Scientist: We start from an 83-residue minibinder against a DUF1330 domain-containing protein from Sphingomonadales.

The target sequence is: MAAYFIASVTSHDDGWVADYQANVPPMVARFGGELICRSNQFERFEGEGAAPHYTVIIRFPAMADVQAFMACPDYAPFKVARIAGATSDIFAVAD

The starting design is: SEEEREELIEALFRALYRKIKTLRNLKKLEKEITDKEERKAARRTKRRAKKKIKELIELLKMLGMDDSPEFKRAMKEVDEVLS

The two are predicted to dock like this:
């Protein structure tokens, strides 16, 4: 069953972005991830809260693949830089 | 021009506050890190942010801002995050 990785990101310090964009997409692909959506066009229909700067949706073959990507040692430096320079809300759902 | 100088000063203060927040996030993250690669990355990221903060402070001093209320407020936050 597919798993959908959903990340909403608000960056206060973009110094992490160039390296992240250059290096992380191949890592996502390594675990079978496919970019479904990346958008800065947010519309809230119900609920409250600030709009994120952008949202990313990536489909993986299974939840285990999301877990493997998140735990990948190669990802660590990019994960840390993102957490330092941005506020993120990241979760995955299984289909 | 004076307008160009004022715009530069505003940009430097904004960049400084962005780095201060980056260091705060990093200090919070360091309390939870158990992974060796994440710890190594955090130390490297912290060094780069501290170096940039020093550079931004020197640029603001060169522009005559070191006696301003704005600079003094920023330095209190810098001292806090570097302690």
């Amino acid at each position: 069953m597919a798993a959908y990785f959903i990340a909403s990101v608000t960056s206060h310090d973009d110094g992490w972005v160039a390296d992240y964009q250059a290096n992380v997409p191949p890592m996502v692909a390594r675990f079978g991830g496919e970019l479904i959506c990346r958008s800065n066009q947010f519309e809230r229909f119900e609920g409250e809260g600030a709009a994120p700067h952008y949202t990313v949706i990536i489909r993986f073959p299974a939840m285990a693949d999301v877990q493997a990507f998140m735990a990948c040692p190669d990802y660590a430096p990019f994960k840390v830089a993102r957490i330092a320079g941005a506020t993120s809300d990241i979760f995955a759902v299984a289909d | 021009s004076e307008e160009e100088r004022e715009e530069l000063i505003e940009a430097l203060f904004r960049a400084l506050y962005r780095k201060i927040k980056t260091l705060r996030n990093l200090k919070k993250l360091e309390k939870e890190i158990t992974d060796k690669e994440e710890r190594k990355a955090a130390r490297r990221t912290k060094r780069r942010a501290k170096k940039k903060i020093k550079e931004l402070i020197e640029l603001l001093k060169m522009l005559g801002m070191d006696d301003s209320p704005e600079f003094k407020r920023a330095m209190k936050e810098v001292d806090e995050v570097l302690s």

How does it sit?

Colleague: Two binder helices make the contacts. On the first, Lys19 forms a salt bridge with target Asp13, Lys21 rests against target His12, and Thr22 hydrogen-bonds to both of those loop residues. Binder Asn25 hydrogen-bonds to the backbone of target Ile83 and Ala84. Binder Thr22, Asn25 and Leu26 gather around that alanine, while Leu29 covers target Val80 and Ile83.

On the second helix, Glu38 pairs with target Lys79 and leans on target Val80, and Ala41 lies against target Pro77 and Val80. All the structures and outcomes we discuss are computed, with no experimental test behind them.

Scientist: The first trial is Ala41Thr in the binder. What happens?

Colleague: It ranks far worse. Threonine meets target Pro77 and Val80 just as alanine does, but binder Lys19 loses its packing against target Asp13. A branched, polar side chain may fit this nonpolar spot poorly and shift the binder.

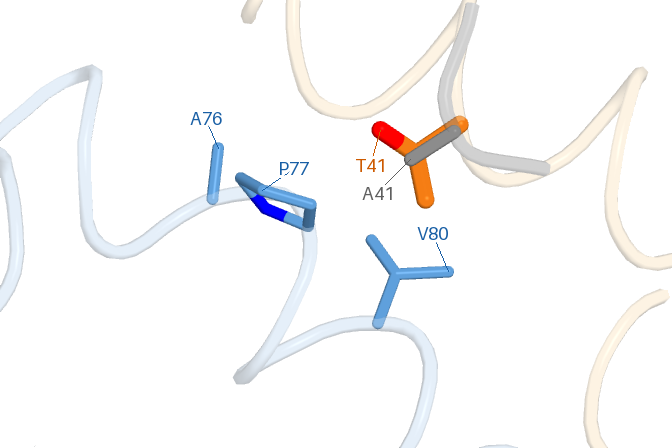
Binder Ala41Thr beside target Ala76, Pro77 and Val80, with the old side chain gray, the new one orange and target residues blue, as in all the close-ups. These views use one predicted model apiece and draw its polar contacts as dashes; the text follows the consensus of the predictions, so the two can differ.

Scientist: And Ala41Gln?

Colleague: The modelled interface deteriorates sharply. Glutamine keeps alanine's partners and binder Glu37 gains contact with target Ala76, but the Lys19 packing goes again. Since glutamine is unbranched near the backbone, size or polarity is a likelier shared problem than branching.

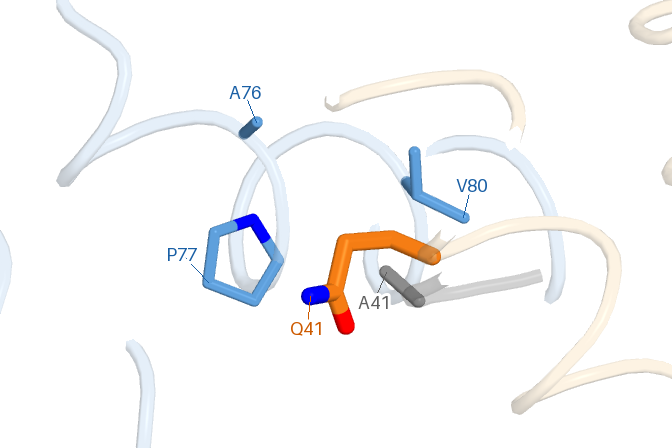
Binder Ala41Gln near target Ala76, Pro77 and Val80.

Scientist: What about Glu38Tyr/Ala41Tyr?

Colleague: Far worse, with no reliable placement of the binder. Tyrosine cannot replace glutamate's salt bridge to target Lys79, and a second ring needs room where only a methyl group meets target Pro77 and Val80. Either could be responsible.

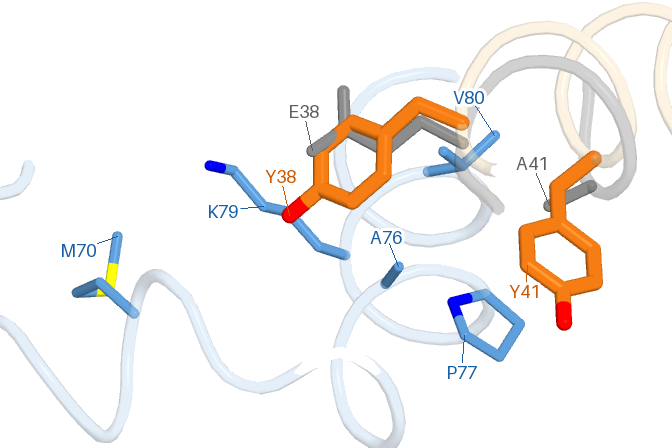
Binder Glu38Tyr/Ala41Tyr with target Met70, Ala76, Pro77, Lys79 and Val80.

Scientist: How does Arg18Leu/Glu38Gln fare?

Colleague: It ranks much worse, and the binding pose becomes uncertain. Binder Arg18 only grazes target His12 and Asp13 in the baseline. Glutamine keeps Glu38's shape but removes the charge facing target Lys79, which makes it my suspect, though the swaps come together.

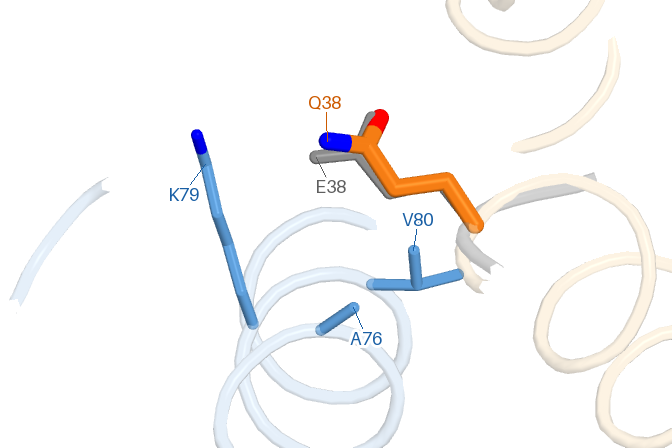
Binder Glu38Gln beside target Ala76, Lys79 and Val80.

Scientist: And with Arg18Lys/Glu38Lys?

Colleague: A large deterioration, again without a trustworthy pose. Binder position 18 stays positive, while position 38 reverses its charge. That would put lysine opposite target Lys79, plausibly turning attraction into repulsion.

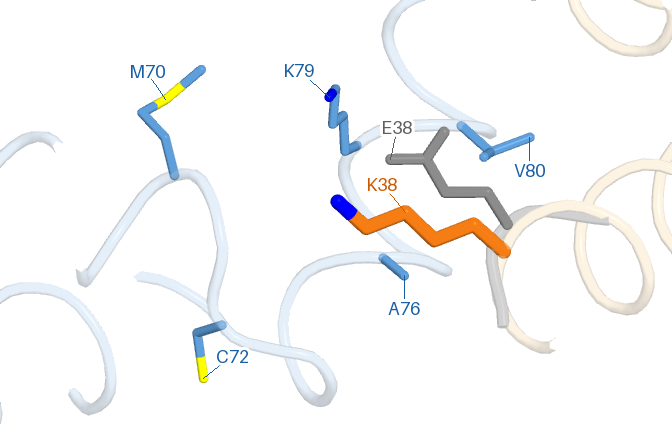
Binder Glu38Lys, overlaid on the earlier design's pose, with target Met70, Cys72, Ala76, Lys79 and Val80.

Scientist: What does Arg18Lys/Thr22Ile do?

Colleague: It ranks far below the baseline. The new lysine packs against target Asp13, and isoleucine touches target Asp13 and Ala84. But threonine's hydrogen bonds to the target loop vanish, as does binder Lys19's packing. I infer that the loop favors a polar partner, although the threonine swap isn't isolated.

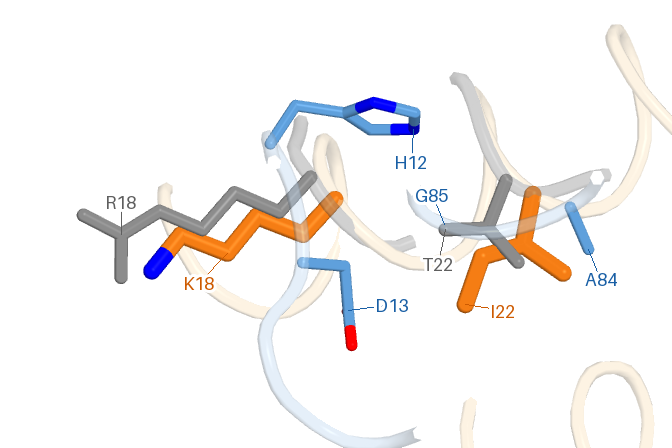
Binder Arg18Lys/Thr22Ile with target His12, Asp13, Ala84 and Gly85.

Scientist: How about Leu26Ala?

Colleague: It ranks better and becomes the baseline. Leucine presses against target Ala84, whereas alanine only brushes it. Binder Leu29 trades its contact with target Val80 for one with Ala84, and binder Arg48 gains a salt bridge to target Asp19. Removing bulk may let the helices settle more favorably, so a lost contact need not be a cost.

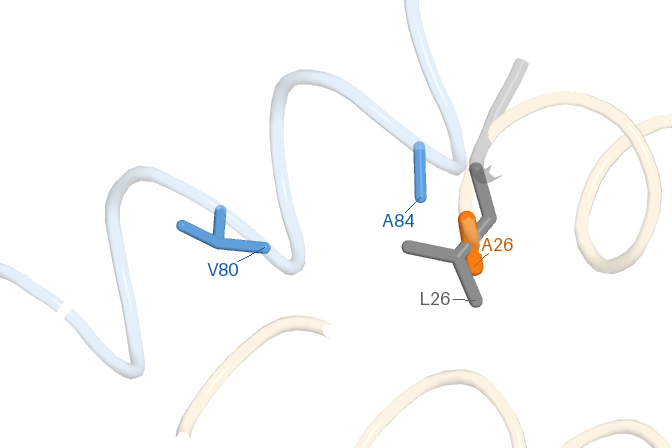
Binder Leu26Ala near target Val80 and Ala84.

Scientist: On that baseline, what comes of Lys21Arg/Glu38Lys?

Colleague: The modelled interface deteriorates badly, leaving no dependable pose. Arginine preserves the charge of binder Lys21, which rests on target His12. Lysine at 38 again gives up the salt bridge with target Lys79, the more obvious liability of the pair.

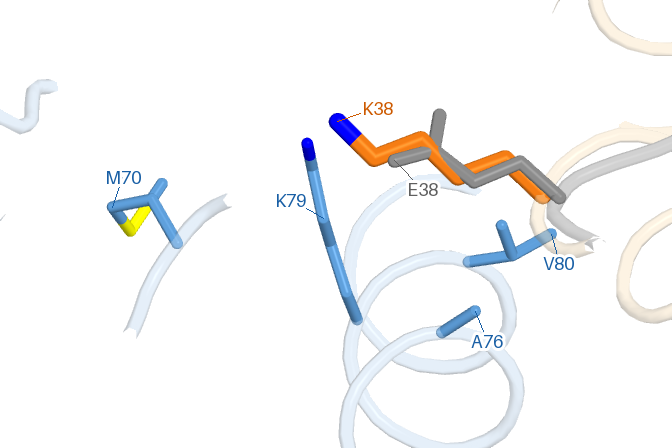
Binder Glu38Lys, superimposed on the earlier design's pose, with target Met70, Ala76, Lys79 and Val80.

Scientist: And Lys21Glu/Glu37Asp?

Colleague: It ranks about the same, so the baseline stays. Glutamate packs against target His12 as lysine does, suggesting that this contact doesn't require a positive charge. At binder position 37, aspartate rests on target Pro73, where glutamate only skims Pro73 and Ala76.

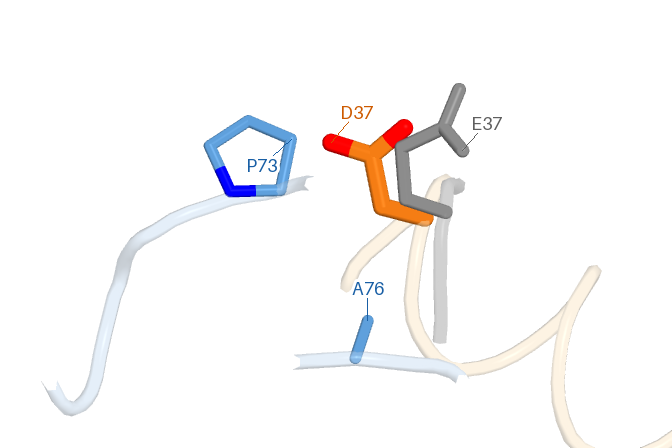
Binder Glu37Asp beside target Pro73 and Ala76.

Scientist: What is the result for Ala41Asp/Ala42Asp?

Colleague: It ranks far worse, and the binder finds no convincing position. In the baseline, binder Ala41 meets target Pro77 and Val80, and Ala42 lightly touches that valine. Carboxylates there would probably have to shed water with no compensating charge partner.

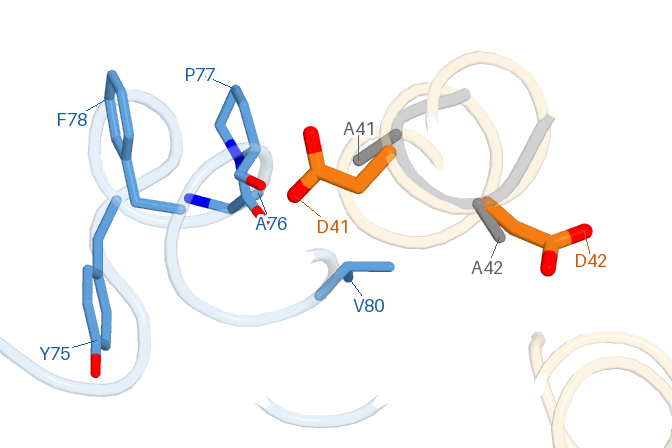
Binder Ala41Asp/Ala42Asp, placed on the earlier design's pose, with target Tyr75, Ala76, Pro77, Phe78 and Val80.

Scientist: How does Lys21Phe/Ala42Gln compare?

Colleague: Much worse, with the pose unresolved. A rigid ring replaces the flexible lysine against target His12, and a longer polar chain replaces the alanine near target Val80. Either might crowd the interface, but there are no reliable new contacts to tell us.

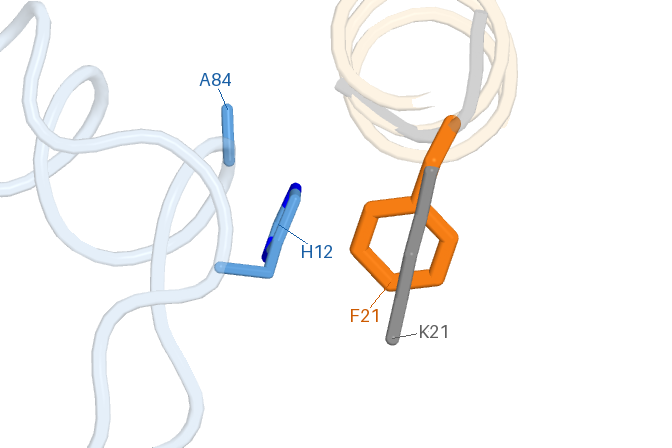
Binder Lys21Phe, laid over the earlier design's pose, with target His12 and Ala84.

Scientist: What about Lys19His?

Colleague: The modelled interface deteriorates greatly. Lysine both packs against target Asp13 and forms a salt bridge with it, while histidine hardly reaches it. Binder Arg48 also loses its bridge to target Asp19. This single swap suggests the position needs lysine's reach and charge, since histidine is shorter and mostly neutral.

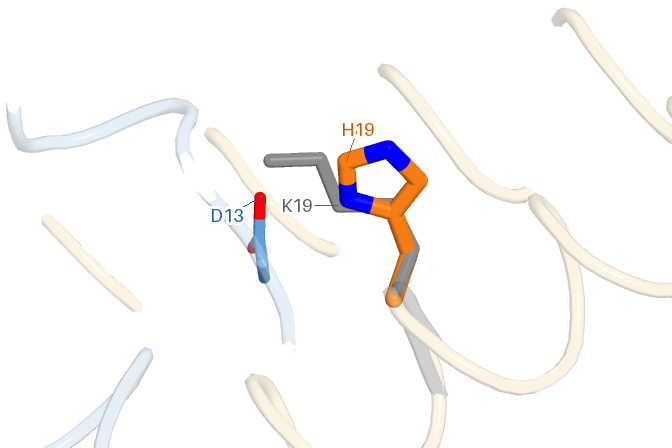
Binder Lys19His beside target Asp13.

Scientist: And Glu38Lys/Ala41Ile?

Colleague: It ranks far worse, with no credible pose. The pair removes the acidic partner of target Lys79 and adds bulk against target Pro77 and Val80. Isoleucine is nonpolar, but with the charge reversal alongside it, we can't tell whether it would fit alone.

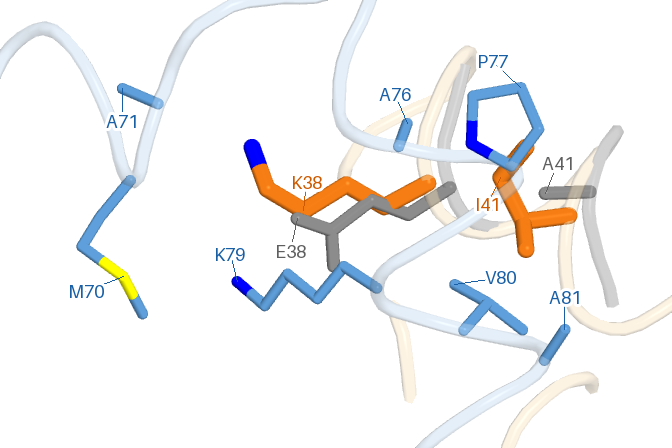
Binder Glu38Lys/Ala41Ile, overlaid on the earlier design's pose, with target Met70, Ala71, Ala76, Pro77, Lys79, Val80 and Ala81.

Scientist: What happens with Leu29Ser/Ala41Lys?

Colleague: Another steep drop in rank, and the placement is unreliable. Serine would give up much of leucine's nonpolar cover over target Ile83 and Ala84, while lysine brings a long, charged chain to target Pro77 and Val80. The cost of losing binder Leu29 can't be separated out.

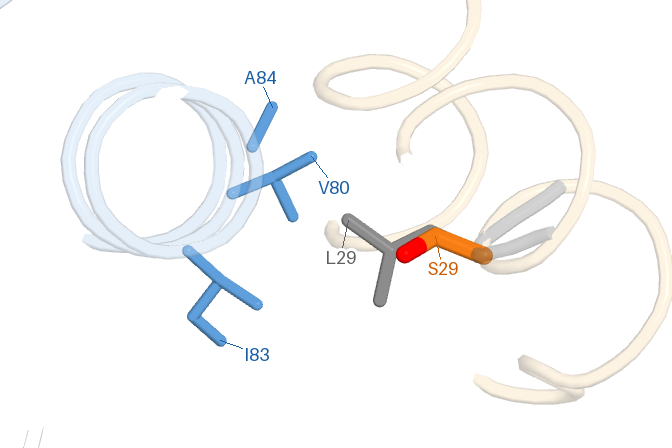
Binder Leu29Ser, superimposed on the earlier design's pose, with target Val80, Ile83 and Ala84.

Scientist: How does Arg18Lys/Glu38Trp turn out?

Colleague: It ranks far worse. The lysine rests on target His12, and tryptophan spreads across target Ala76, Lys79 and Val80. However, the salt bridge to Lys79 is gone, and binder Leu29 loses contact with target Ala84. Broader packing apparently doesn't make up for the charge pair, though the swap at 18 may contribute.

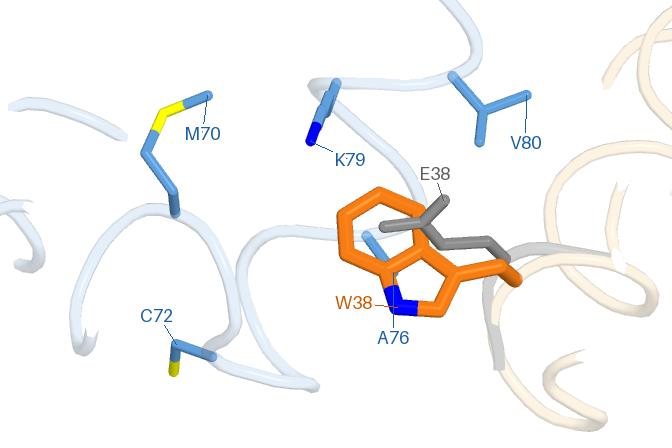
Binder Glu38Trp with target Met70, Cys72, Ala76, Lys79 and Val80.

Scientist: And Thr45Val?

Colleague: The ranking is essentially unchanged, and we keep the baseline. Threonine just brushes target Val80, Ala81 and Ala84, while valine, similar in shape but nonpolar, packs against Ala81. Binder Arg48 loses its bridge to target Asp19, so either the effects offset each other or neither matters much.

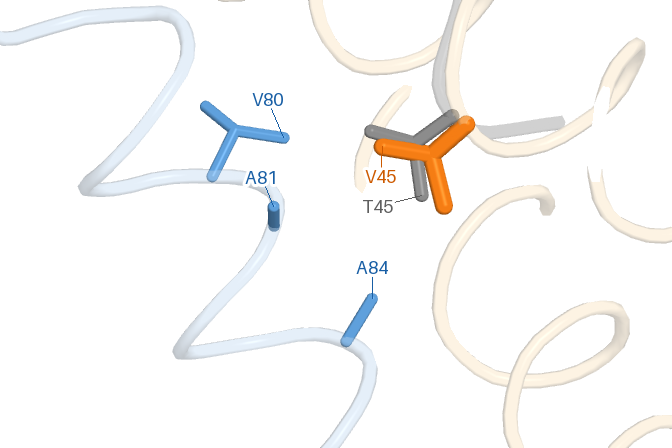
Binder Thr45Val near target Val80, Ala81 and Ala84.

Scientist: What does Asn25Ile/Met62Lys give?

Colleague: The modelled interface improves, and both swaps carry forward. Isoleucine gives up asparagine's hydrogen bond to the backbone of target Ala84 but still packs against that residue. A nonpolar side chain may suit the alanine better. Binder position 62 has no consistent target contact before or after, but it could act indirectly, so neither swap gets sole credit.

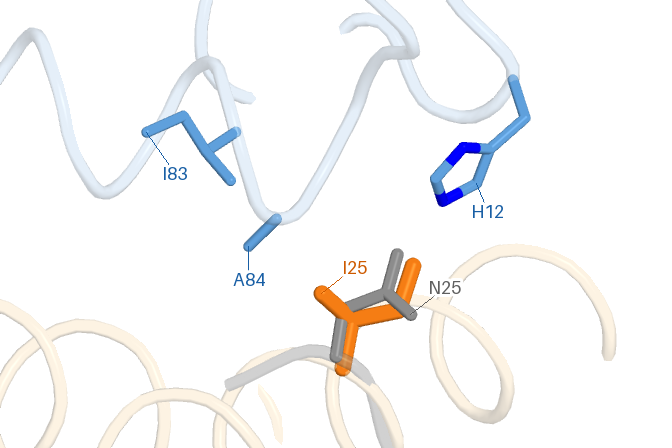
Binder Asn25Ile with target His12, Ile83 and Ala84.

Scientist: How about Arg18Gly/Glu37Tyr?

Colleague: It ranks better, so this pair joins the baseline. Binder Arg18, by now resting on target His12, gives way to a glycine that only grazes His12 and Asp13. Tyrosine packs against target Pro73, which glutamate scarcely touches. Aromatic rings often sit well on proline, but aspartate also reaches it without an overall gain in its trial. The benefit could come from the ring, from removing arginine, or from both.

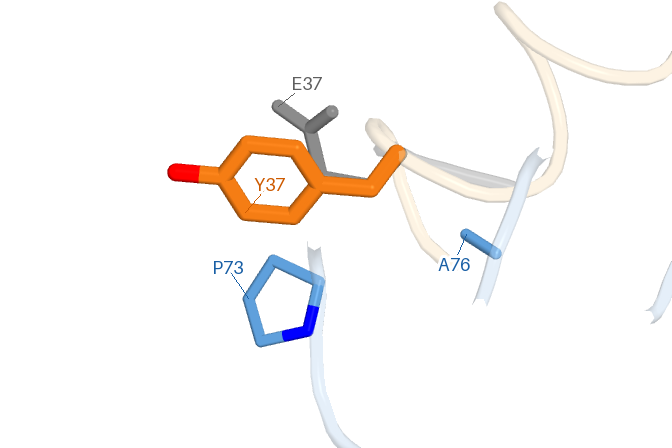
Binder Glu37Tyr beside target Pro73 and Ala76.

Scientist: And Arg44Leu?

Colleague: It ranks about level, so the swap isn't kept. Arginine makes only glancing contact with target Pro77, and leucine has no consistent target partner. Binder Arg48 again loses its bridge to target Asp19 without a clear penalty, suggesting that this bridge is secondary.

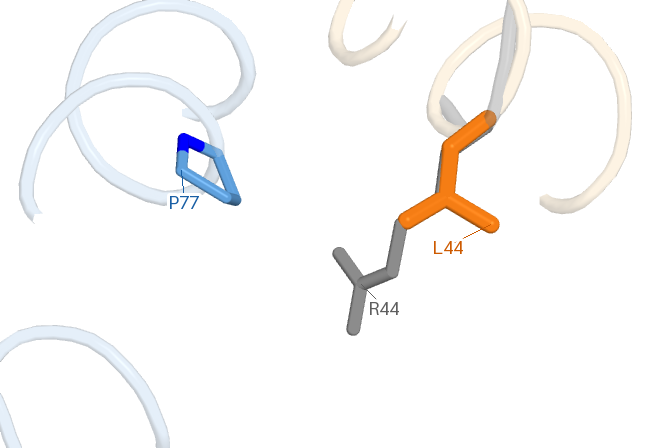
Binder Arg44Leu near target Pro77.

Scientist: Which design is best overall?

Colleague: The one carrying Arg18Gly/Asn25Ile/Leu26Ala/Glu37Tyr/Met62Lys. It ranks far better than the start, and its interface is predicted with confidence.

Its sequence is: SEEEREELIEALFRALYGKIKTLRIAKKLEKEITDKYERKAARRTKRRAKKKIKELIELLKKLGMDDSPEFKRAMKEVDEVLS

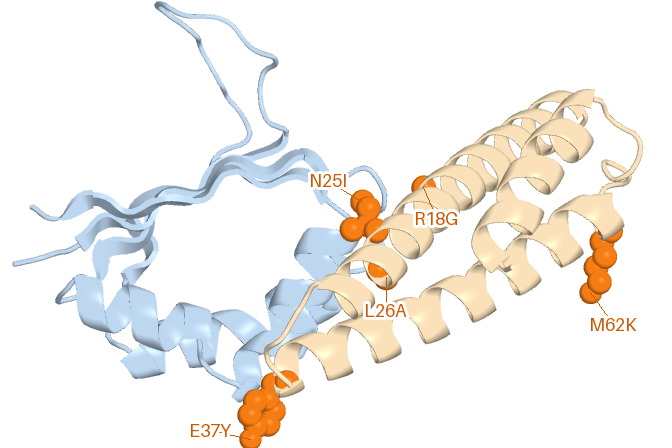
The whole final complex, with the target pale blue, the binder pale orange and side chains that differ from the start as orange spheres.

Scientist: So what does this target want from a binder?

Colleague: The predictions favor polar partners at specific sites around a closely fitting nonpolar patch. At the target's loop, that means binder Lys19 pairing with Asp13 and binder Thr22 hydrogen-bonding to His12 and Asp13. Binder position 21 packs against His12 and seems to accept either charge. Opposite target Lys79, they favor binder Glu38: every variant replacing it ranks far worse, though each includes a second swap.

On the target's helical surface, they favor a small alanine at binder position 41 against Val80, and alanine over leucine at 26 near Ala84. The best design also puts binder Ile25 on target Ala84, Leu29 on target Ile83 and Tyr37 on target Pro73, though none of those is tested alone. Binder Arg48's bridge to target Asp19 looks optional, and binder positions 44 and 45 show some tolerance.

As for what to avoid, the predictions argue against larger or polar side chains at binder position 41, giving up the charges at 19 and 38, and trading Thr22's hydrogen bonds for nonpolar packing.